# Tuning a minibinder against BioD

The target is the ATP-dependent dethiobiotin synthetase BioD: MNNTYFITGIGTGIGKTIVSAILTEKLKADYWKPVQSGDLDISDSLFVKHLVSPDTIIHPESYRLSQPLSPHLSAKLDGINITVESIKKPQTNNHLIIEGAGGLMVPLNDNELILDLIKSLQAKVIVVSQNYLGSINHTLLTLEVLKANNISVEGIVFNGTENQESEQYITNYSKVKVLGRIPKMSVVDSENIKKAGQHITL

The starting design is a 72-residue minibinder: MPPLLDVIADLARRNRLTNGLLSRFHEARPALRENPANRRAIIRDALRGVDDPQVVEEITDAVLEALERRDQ

In silico complex, binder last:
């Protein structure tokens, strides 16, 4: 049975792309980042492509936006109007890892958020969390928004430096399954991405 | 013209470097955008641990050239 997972994070720069690469390699899945804002020559899709097995299917983005800004603003500067309706899940006979853009409340247009895209794609959500001052609040807010919108949450992946107290609080309070924790990698390469799948249970 | 990350990956492979340096360039994106006058130094920092100065110069020049084309 093939699964579609949407990888979202509690913020920016918390390791969504690394976790997406790990999950893509672990499941032998396809990868798709529907919206890339800026850095098109060093995109998340290109990064994942170089980290995973060469026979992995990397699906083209629906939107490749010029500026490294929120999708709504970058699209406006490009003269483009993004709609959730126009973002179609690629056809595949495989597991699919979908990497989000920022967090749930990131705007795509005046009326639609990444959250609305997740609903439209009918994907199970994996939440990537990283420990920092305020991360409990950000993690619980993310989970609460997903719960309030009746979105299926597969679980949480903790990425980076361990904080047992924070991670335990989040788990106990939310009752959301912890899929694993990815320790901080000193070298992020294909070998370590493949090995890191040992830390995740799906 | 190939994307910059593909160029860097190819240069790394041809010089028998691991693809571990690609993450450093991926992480350096904001600094490279926000600090055009300091790009050479930022790129050299991303290449830390690469011992051959000719390899460092080759990759640095390729990255700078690609970034200058993008800026136009």
């Amino acid at each position: 049975m093939n699964n579609t997972y949407f990888i979202t994070g509690i913020g920016t720069g918390i390791g969504k792309t690394i976790v997406s690469a790990i999950l893509t390699e672990k499941l032998k899945a396809d990868y798709w980042k529907p919206v890339q804002s800026g850095d098109l020559d060093i995109s998340d899709s290109l990064f994942v492509k170089h980290l995973v097995s060469p026979d992995t299917i990397i699906h083209p983005e629906s939107y490749r936006l010029s500026q490294p800004l929120s999708p709504h603003l970058s699209a406006k500067l490009d003269g483009i109007n993004i709609t959730v309706e126009s973002i179609k899940k690629p056809q595949t006979n495989n597991h699919l890892i979908i990497e989000g853009a920022g967090g749930l409340m990131v705007p795509l247009n005046d009326n639609e958020l990444i959250l609305d895209l997740i609903k439209s794609l009918q994907a199970k959500v994996i939440v990537v969390s990283q420990n920092y001052l305020g991360s409990i609040n950000h993690t619980l807010l993310t989970l609460e928004v997903l719960k309030a919108n009746n979105i299926s949450v597969e679980g949480i992946v903790f990425n980076g430096t361990e904080n047992q107290e924070s991670e335990q609080y989040i788990t106990n309070y939310s009752k959301v399954k912890v899929l694993g924790r990815i320790p901080k990698m000193s070298v992020v390469d294909s070998e370590n991405i493949k090995k890191a799948g040992q830390h995740i249970t799906l | 013209m190939p994307p910059l990350l593909d160029v860097i990956a190819d240069l790394a492979r041809r010089n028998r470097l691991t693809n571990g340096l690609l993450s450093r360039f991926h992480e350096a994106r904001p600094a490279l955008r926000e600090n055009p006058a300091n790009r050479r130094a930022i790129i050299r920092d991303a290449l830390r641990g690469v011992d051959d100065p000719q390899v460092v110069e080759e990759i640095t020049d390729a990255v700078l050239e690609a970034l200058e084309r993008r800026d136009q």

The site on BioD centers on residues 39 to 50, where acidic D39, D41 and D44 sit among nonpolar I42, L46 and F47, followed by K49 and H50. T17, P68 and residues 187 to 190 lie around them. All structures and binding effects here are computed, not measured.

Each design is built on the current lead and compared with it, beginning with the starting sequence. Substitutions always refer to the binder.

## L22H+R33W

In helix 2, L22 rests against the target's H50, while R33 forms a salt bridge with its D39 and touches P68. Is binding impaired by L22H+R33W?

Prediction: Yes, severely. The model finds no reliable way to seat the binder. Losing either the nonpolar contact or the charge pair could be responsible.

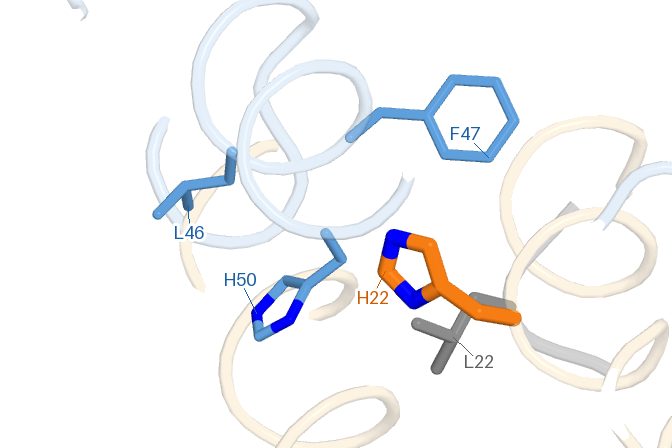
L22H, overlaid on the earlier design's pose near target L46, F47 and H50, with the old side chain gray, the new one orange and target residues blue. These views use one predicted model apiece and draw its polar contacts as dashes; the discussion ignores those that don't recur across predictions.

## H26N

Also in helix 2, H26 packs against the target's T17 and F47 and hydrogen-bonds to its D44. Does binding rise after H26N?

Prediction: No, it falls sharply. Asparagine keeps only the F47 contact, and small gains at binder L4 and L22 do not compensate. It is probably too short to fill this space.

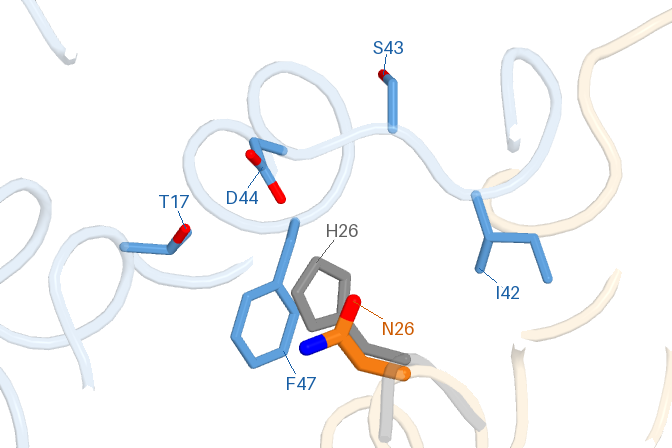
H26N beside target T17, D44 and F47.

## R70E

R70, in helix 4, has no steady contact with BioD. Does R70E weaken or strengthen the association?

Prediction: It weakens it greatly. The glutamate lies near the target's D41, and binder L5 loses touch with target H50. Repulsion from the acidic patch is the likely cause.

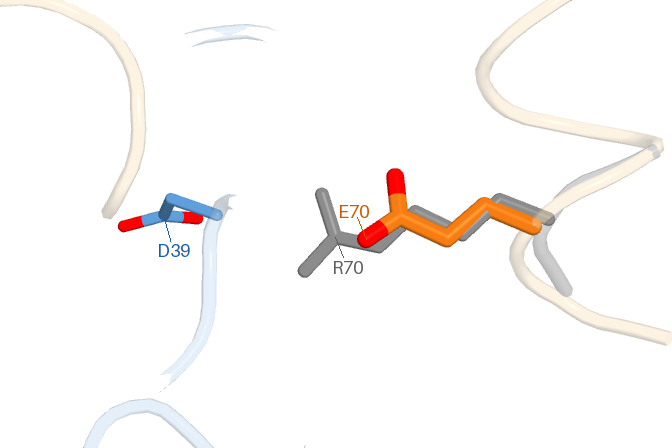
R70E with target D39.

## L64A

L64 is another helix 4 residue without a lasting target contact. We want a binder at least as good as the current lead, so does L64A clear that bar?

Prediction: Yes, and surpasses it. Alanine makes no steady contact either, so the interface does not explain the gain. L64A is carried forward in the new lead.

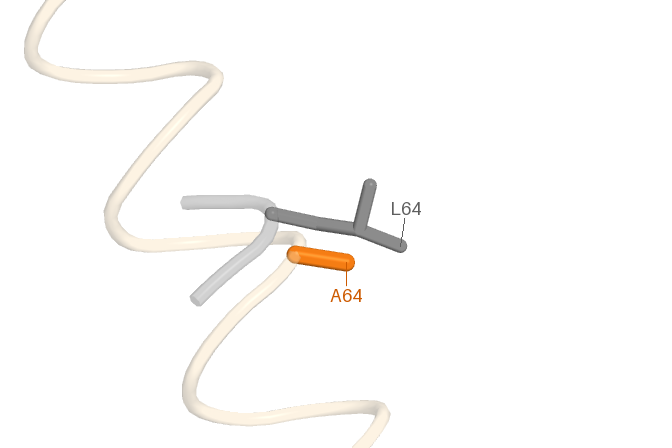
L64A, with no target residue close enough to draw.

## R29E

From helix 2, R29 forms salt bridges with the target's D39 and D44, packs against D39 and I42, and hydrogen-bonds to the I42 backbone. Is the R29E version a better binder than the current lead?

Prediction: No, it is a much poorer one. Glutamate still touches D39 and I42, but both salt bridges and the hydrogen bond disappear. Putting a negative charge beside D39 probably turns attraction into repulsion.

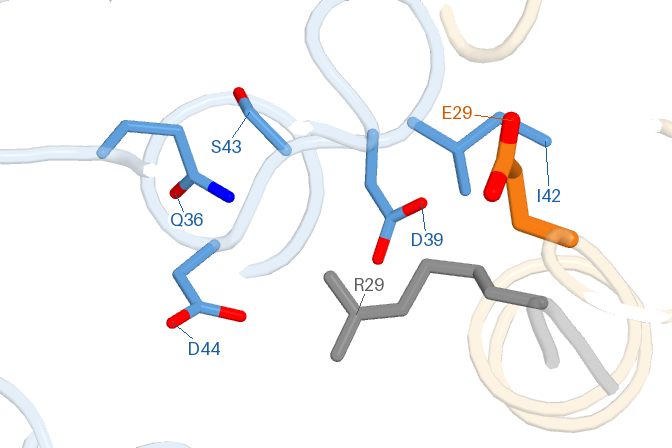
R29E among target D39, I42 and D44.

## L5N

In helix 1, L5 nestles against the target's I42, L46, F47 and H50, and its backbone hydrogen-bonds to that of D41. What is the likely effect of L5N?

Prediction: A large loss in binding, with no dependable pose for the complex. A small polar amide is presumably a poor replacement for leucine in this greasy patch.

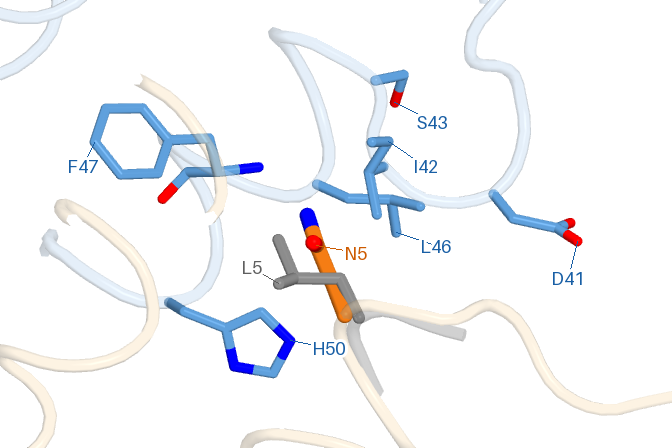
L5N with target I42, L46, F47 and H50.

## F25Y

F25, in helix 2, only grazes the target's I42. Is binding impaired by F25Y?

Prediction: Yes, badly. Tyrosine grazes I42 just as lightly, so the contacts offer no explanation. The added hydroxyl might disturb the binder's own packing.

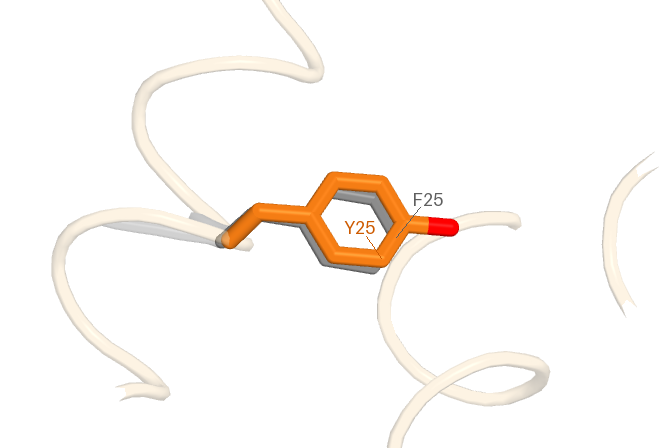
F25Y, with no target residue near enough to show.

## S23N

S23, in helix 2, lies against the target's F47 and V188. Does binding rise after S23N?

Prediction: No, it stays about flat. Asparagine touches the same two residues, suggesting there is room for a slightly larger side chain but no benefit from it. The lead keeps serine.

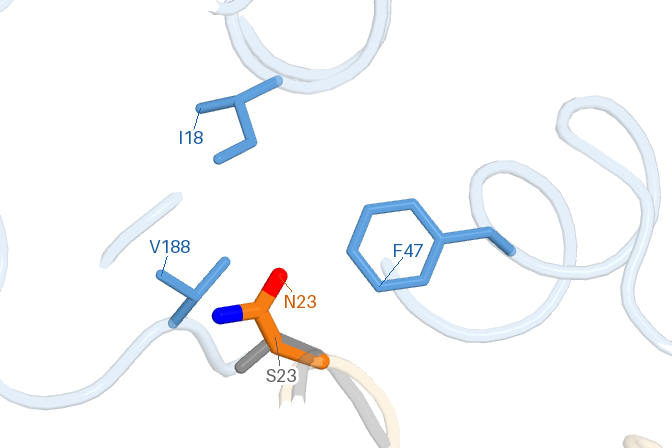
S23N beside target F47 and V188.

## L4N

L4, at the start of helix 1, packs against the target's D41 and I42 and makes a backbone hydrogen bond with D41. Does L4N weaken or strengthen the association?

Prediction: It weakens it drastically, leaving the binder's placement uncertain. Asparagine could in principle make the same backbone bond, so the loss of leucine's nonpolar packing is the likelier cause.

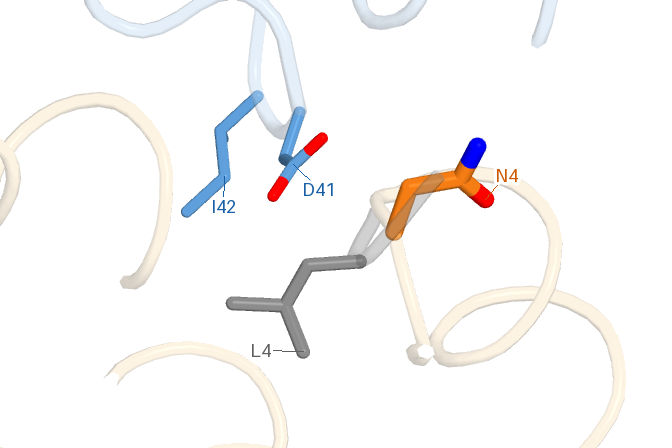
L4N with target D41 and I42.

## P3K

P3, in the loop before helix 1, touches the target's D41 and L46. Does P3K at least match the current lead?

Prediction: No, it falls far short. Lysine keeps the L46 contact, loses D41 and brings its positive charge close to the target's R64. Repulsion there may add to the cost of removing proline.

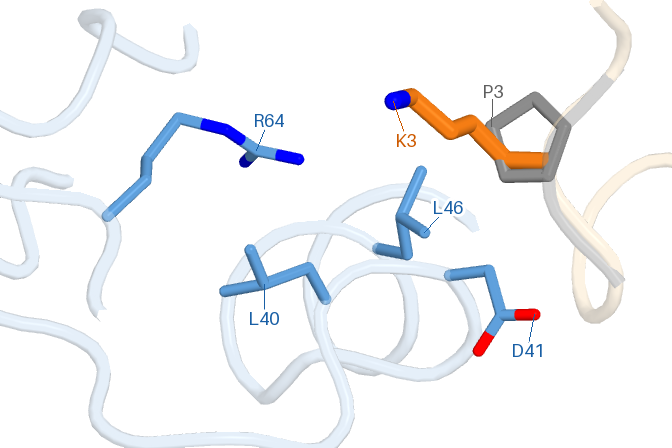
P3K near target D41, L46 and R64.

## P3N

The same proline, resting on target D41 and L46, now gives way to a neutral amide. Is P3N a better binder than the current lead?

Prediction: No, it is poorer, though the drop is smaller than with lysine. Both contacts survive, so they do not account for it. Proline's rigid ring may help shape the start of helix 1, which would fit both results.

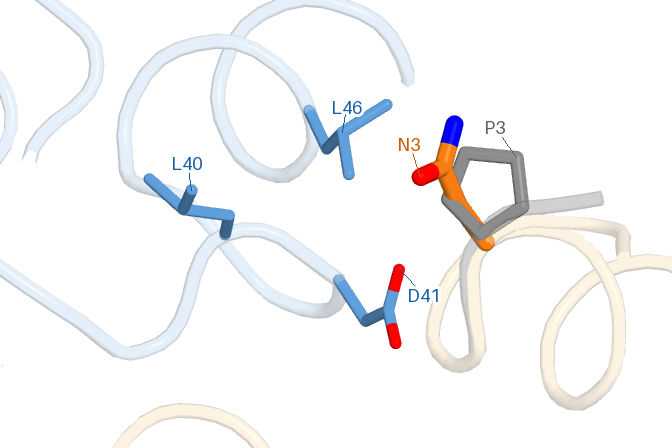
P3N beside target D41 and L46.

## L5V+G20Q

L5 sits among the target's I42, L46, F47 and H50, while G20, in helix 2, just brushes its V187, V188 and D189. What is the likely effect of L5V+G20Q?

Prediction: A large loss in binding, and no trustworthy pose. Valine may underfill the leucine's space, or glutamine may crowd the target loop. This design cannot separate the two.

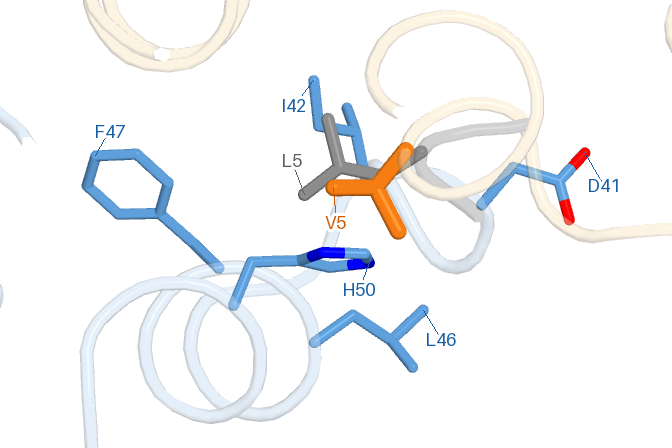
L5V with target I42, L46, F47 and H50.

## N19D

N19, in helix 2, hydrogen-bonds to the target's S190 and to the backbones of H50 and S190. Is binding impaired by N19D?

Prediction: Not at all; it is enhanced. Aspartate keeps both S190 bonds, gives up the H50 bond and packs against target D189 despite their like charges. A carboxylate may accept the S190 bonds more strongly, though the contacts do not settle this. N19D joins L64A in the lead.

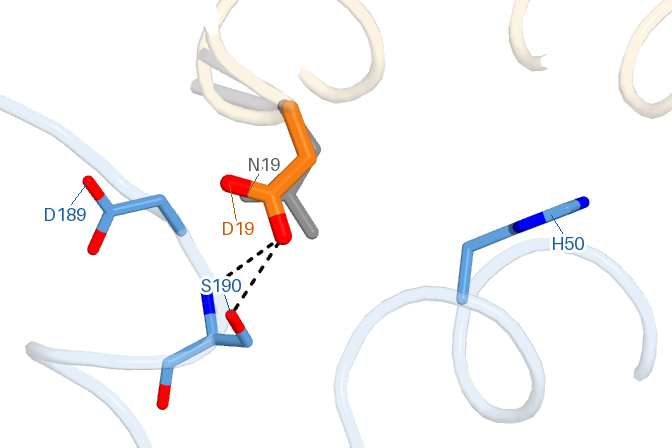
N19D with target H50, D189 and S190.

## S23G+H26Y

In the current lead, S23 touches the target's F47 and V188, while H26 packs against its I42 and F47 and hydrogen-bonds to D44. Does binding rise after S23G+H26Y?

Prediction: No, it stays roughly level. Tyrosine hydrogen-bonds to T17 and D44 and packs against I42, D44 and F47, whereas glycine hardly reaches F47. A gain at one position may offset a loss at the other. The lead is unchanged.

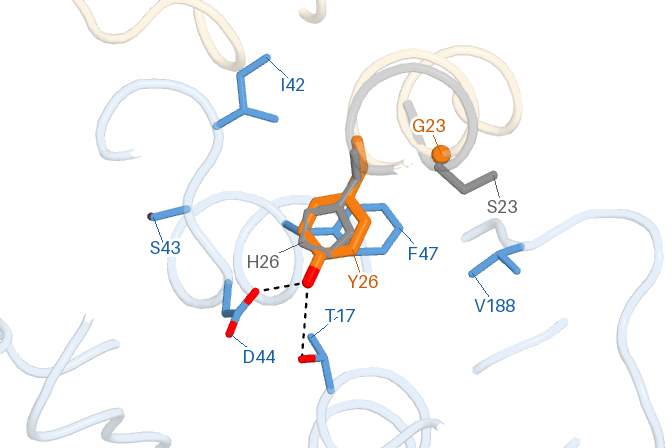
H26Y and S23G with target T17, D44, F47 and V188.

## T18S+H26Y

T18, in the loop before helix 2, has no steady target contact, and H26 still meets the target's I42, D44 and F47. Does T18S+H26Y weaken or strengthen the association?

Prediction: It strengthens it. Tyrosine again hydrogen-bonds to T17 and D44 and packs against I42, D44 and F47, while serine only skims target D189. The larger ring is a plausible contributor, but neither substitution is tested alone. Both enter the lead.

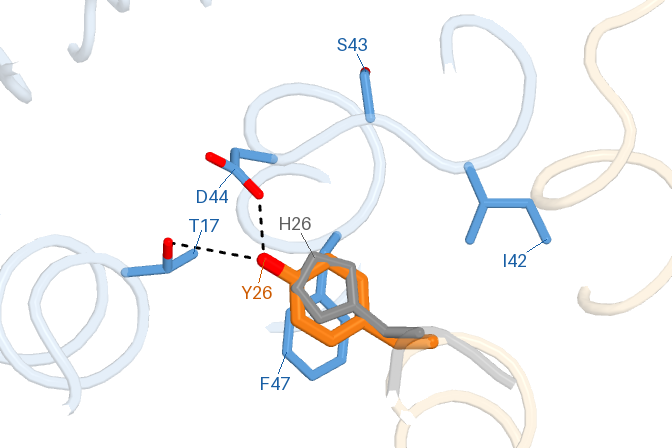
H26Y among target T17, I42, D44 and F47.

## L5Q

L5 still lies against the target's I42, L46, F47 and H50. Does L5Q do at least as well as the current lead?

Prediction: No, it falls far below. Glutamine hydrogen-bonds to the backbones of L46 and F47 but stops packing against F47 and H50. Binder D19 and S23 gain hydrogen bonds, while L4 loses its hold on target I42 and D6 its salt bridge with target K49. New polar bonds apparently cannot replace leucine's nonpolar fit.

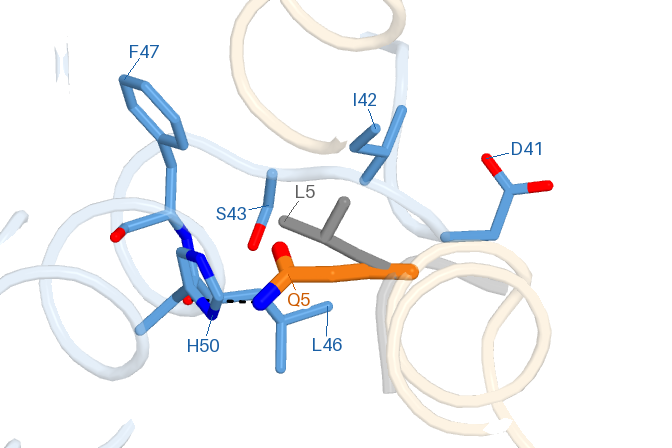
L5Q with target I42, L46, F47 and H50.

## L4P+Y26L

L4 packs against the target's D41 and I42 and binds D41 through its backbone. Y26 hydrogen-bonds to target T17 and D44 and rests on I42 and F47. Is L4P+Y26L a better binder than the current lead?

Prediction: No, it is far poorer, and no convincing pose emerges. Proline has no backbone NH to donate, and leucine lacks tyrosine's reach and hydroxyl. Either could contribute.

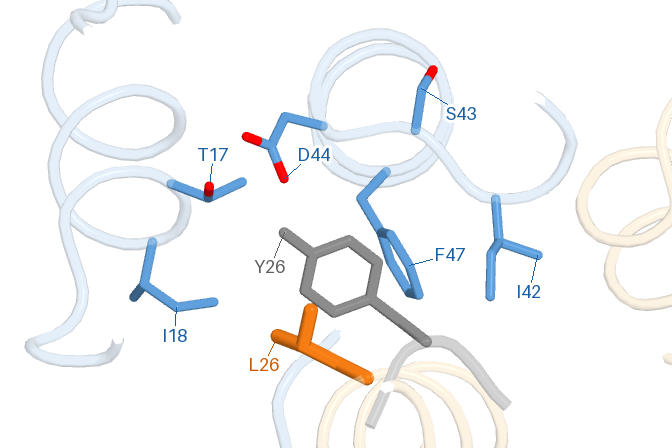
Y26L near target T17, I42, D44 and F47.

## Y26M

Y26 bridges the target's T17 and D44 while packing against I42 and F47. What is the likely effect of Y26M?

Prediction: No real change. Methionine gives up both hydrogen bonds but stays against I42 and F47; binder L22 also gains contact with F47, and L4 loses a bond to D41. Together with the asparagine result, this suggests that filling the space matters more than hydrogen bonding. The lead keeps tyrosine.

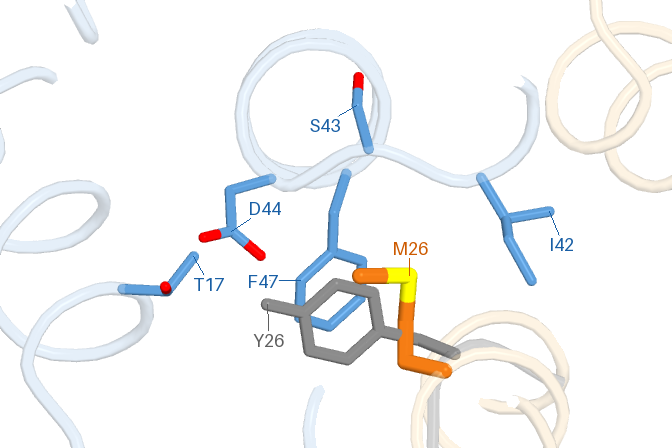
Y26M with target T17, I42, D44 and F47.

## The overall best design

The best design carries T18S+N19D+H26Y+L64A: MPPLLDVIADLARRNRLSDGLLSRFYEARPALRENPANRRAIIRDALRGVDDPQVVEEITDAVAEALERRDQ

It is predicted to bind far better than the starting design, with a confidently modelled interface. In this complex, binder R70 also forms a salt bridge with target D41.

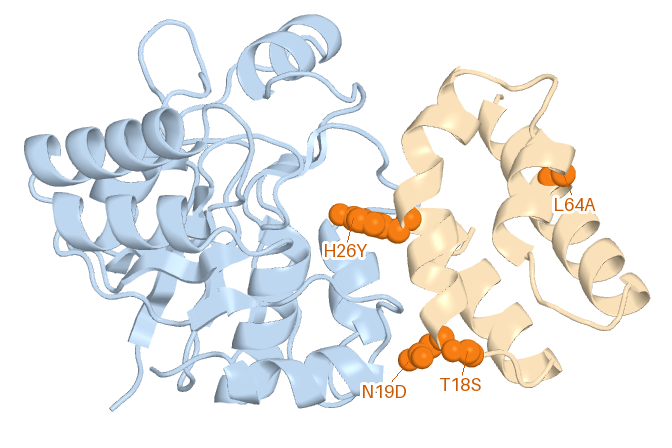
The final complex, with BioD pale blue, the binder pale orange and side chains that differ from the start as orange spheres.

## What BioD wants from a binder

The predictions favor leucines at binder positions 4 and 5, preceded by proline at 3, to cover the target's nonpolar I42, L46 and F47 and meet D41 through the backbone. They also favor arginines at 29 and 70, facing the acidic D39, D41 and D44. Binder D6, L22 and R33 contribute contacts too, but none is tested alone.

Position 26 appears to need a sizeable side chain against target I42 and F47, with tyrosine and methionine about equal. Aspartate is preferred to asparagine at 19, beside target S190, and position 23 accepts serine or asparagine. Alanine at 64 and phenylalanine at 25 are favored for reasons the contacts leave open.

The modelled results argue against polar side chains at 4 and 5, asparagine at 26, negative charge at 29 or 70, and lysine near the target's R64.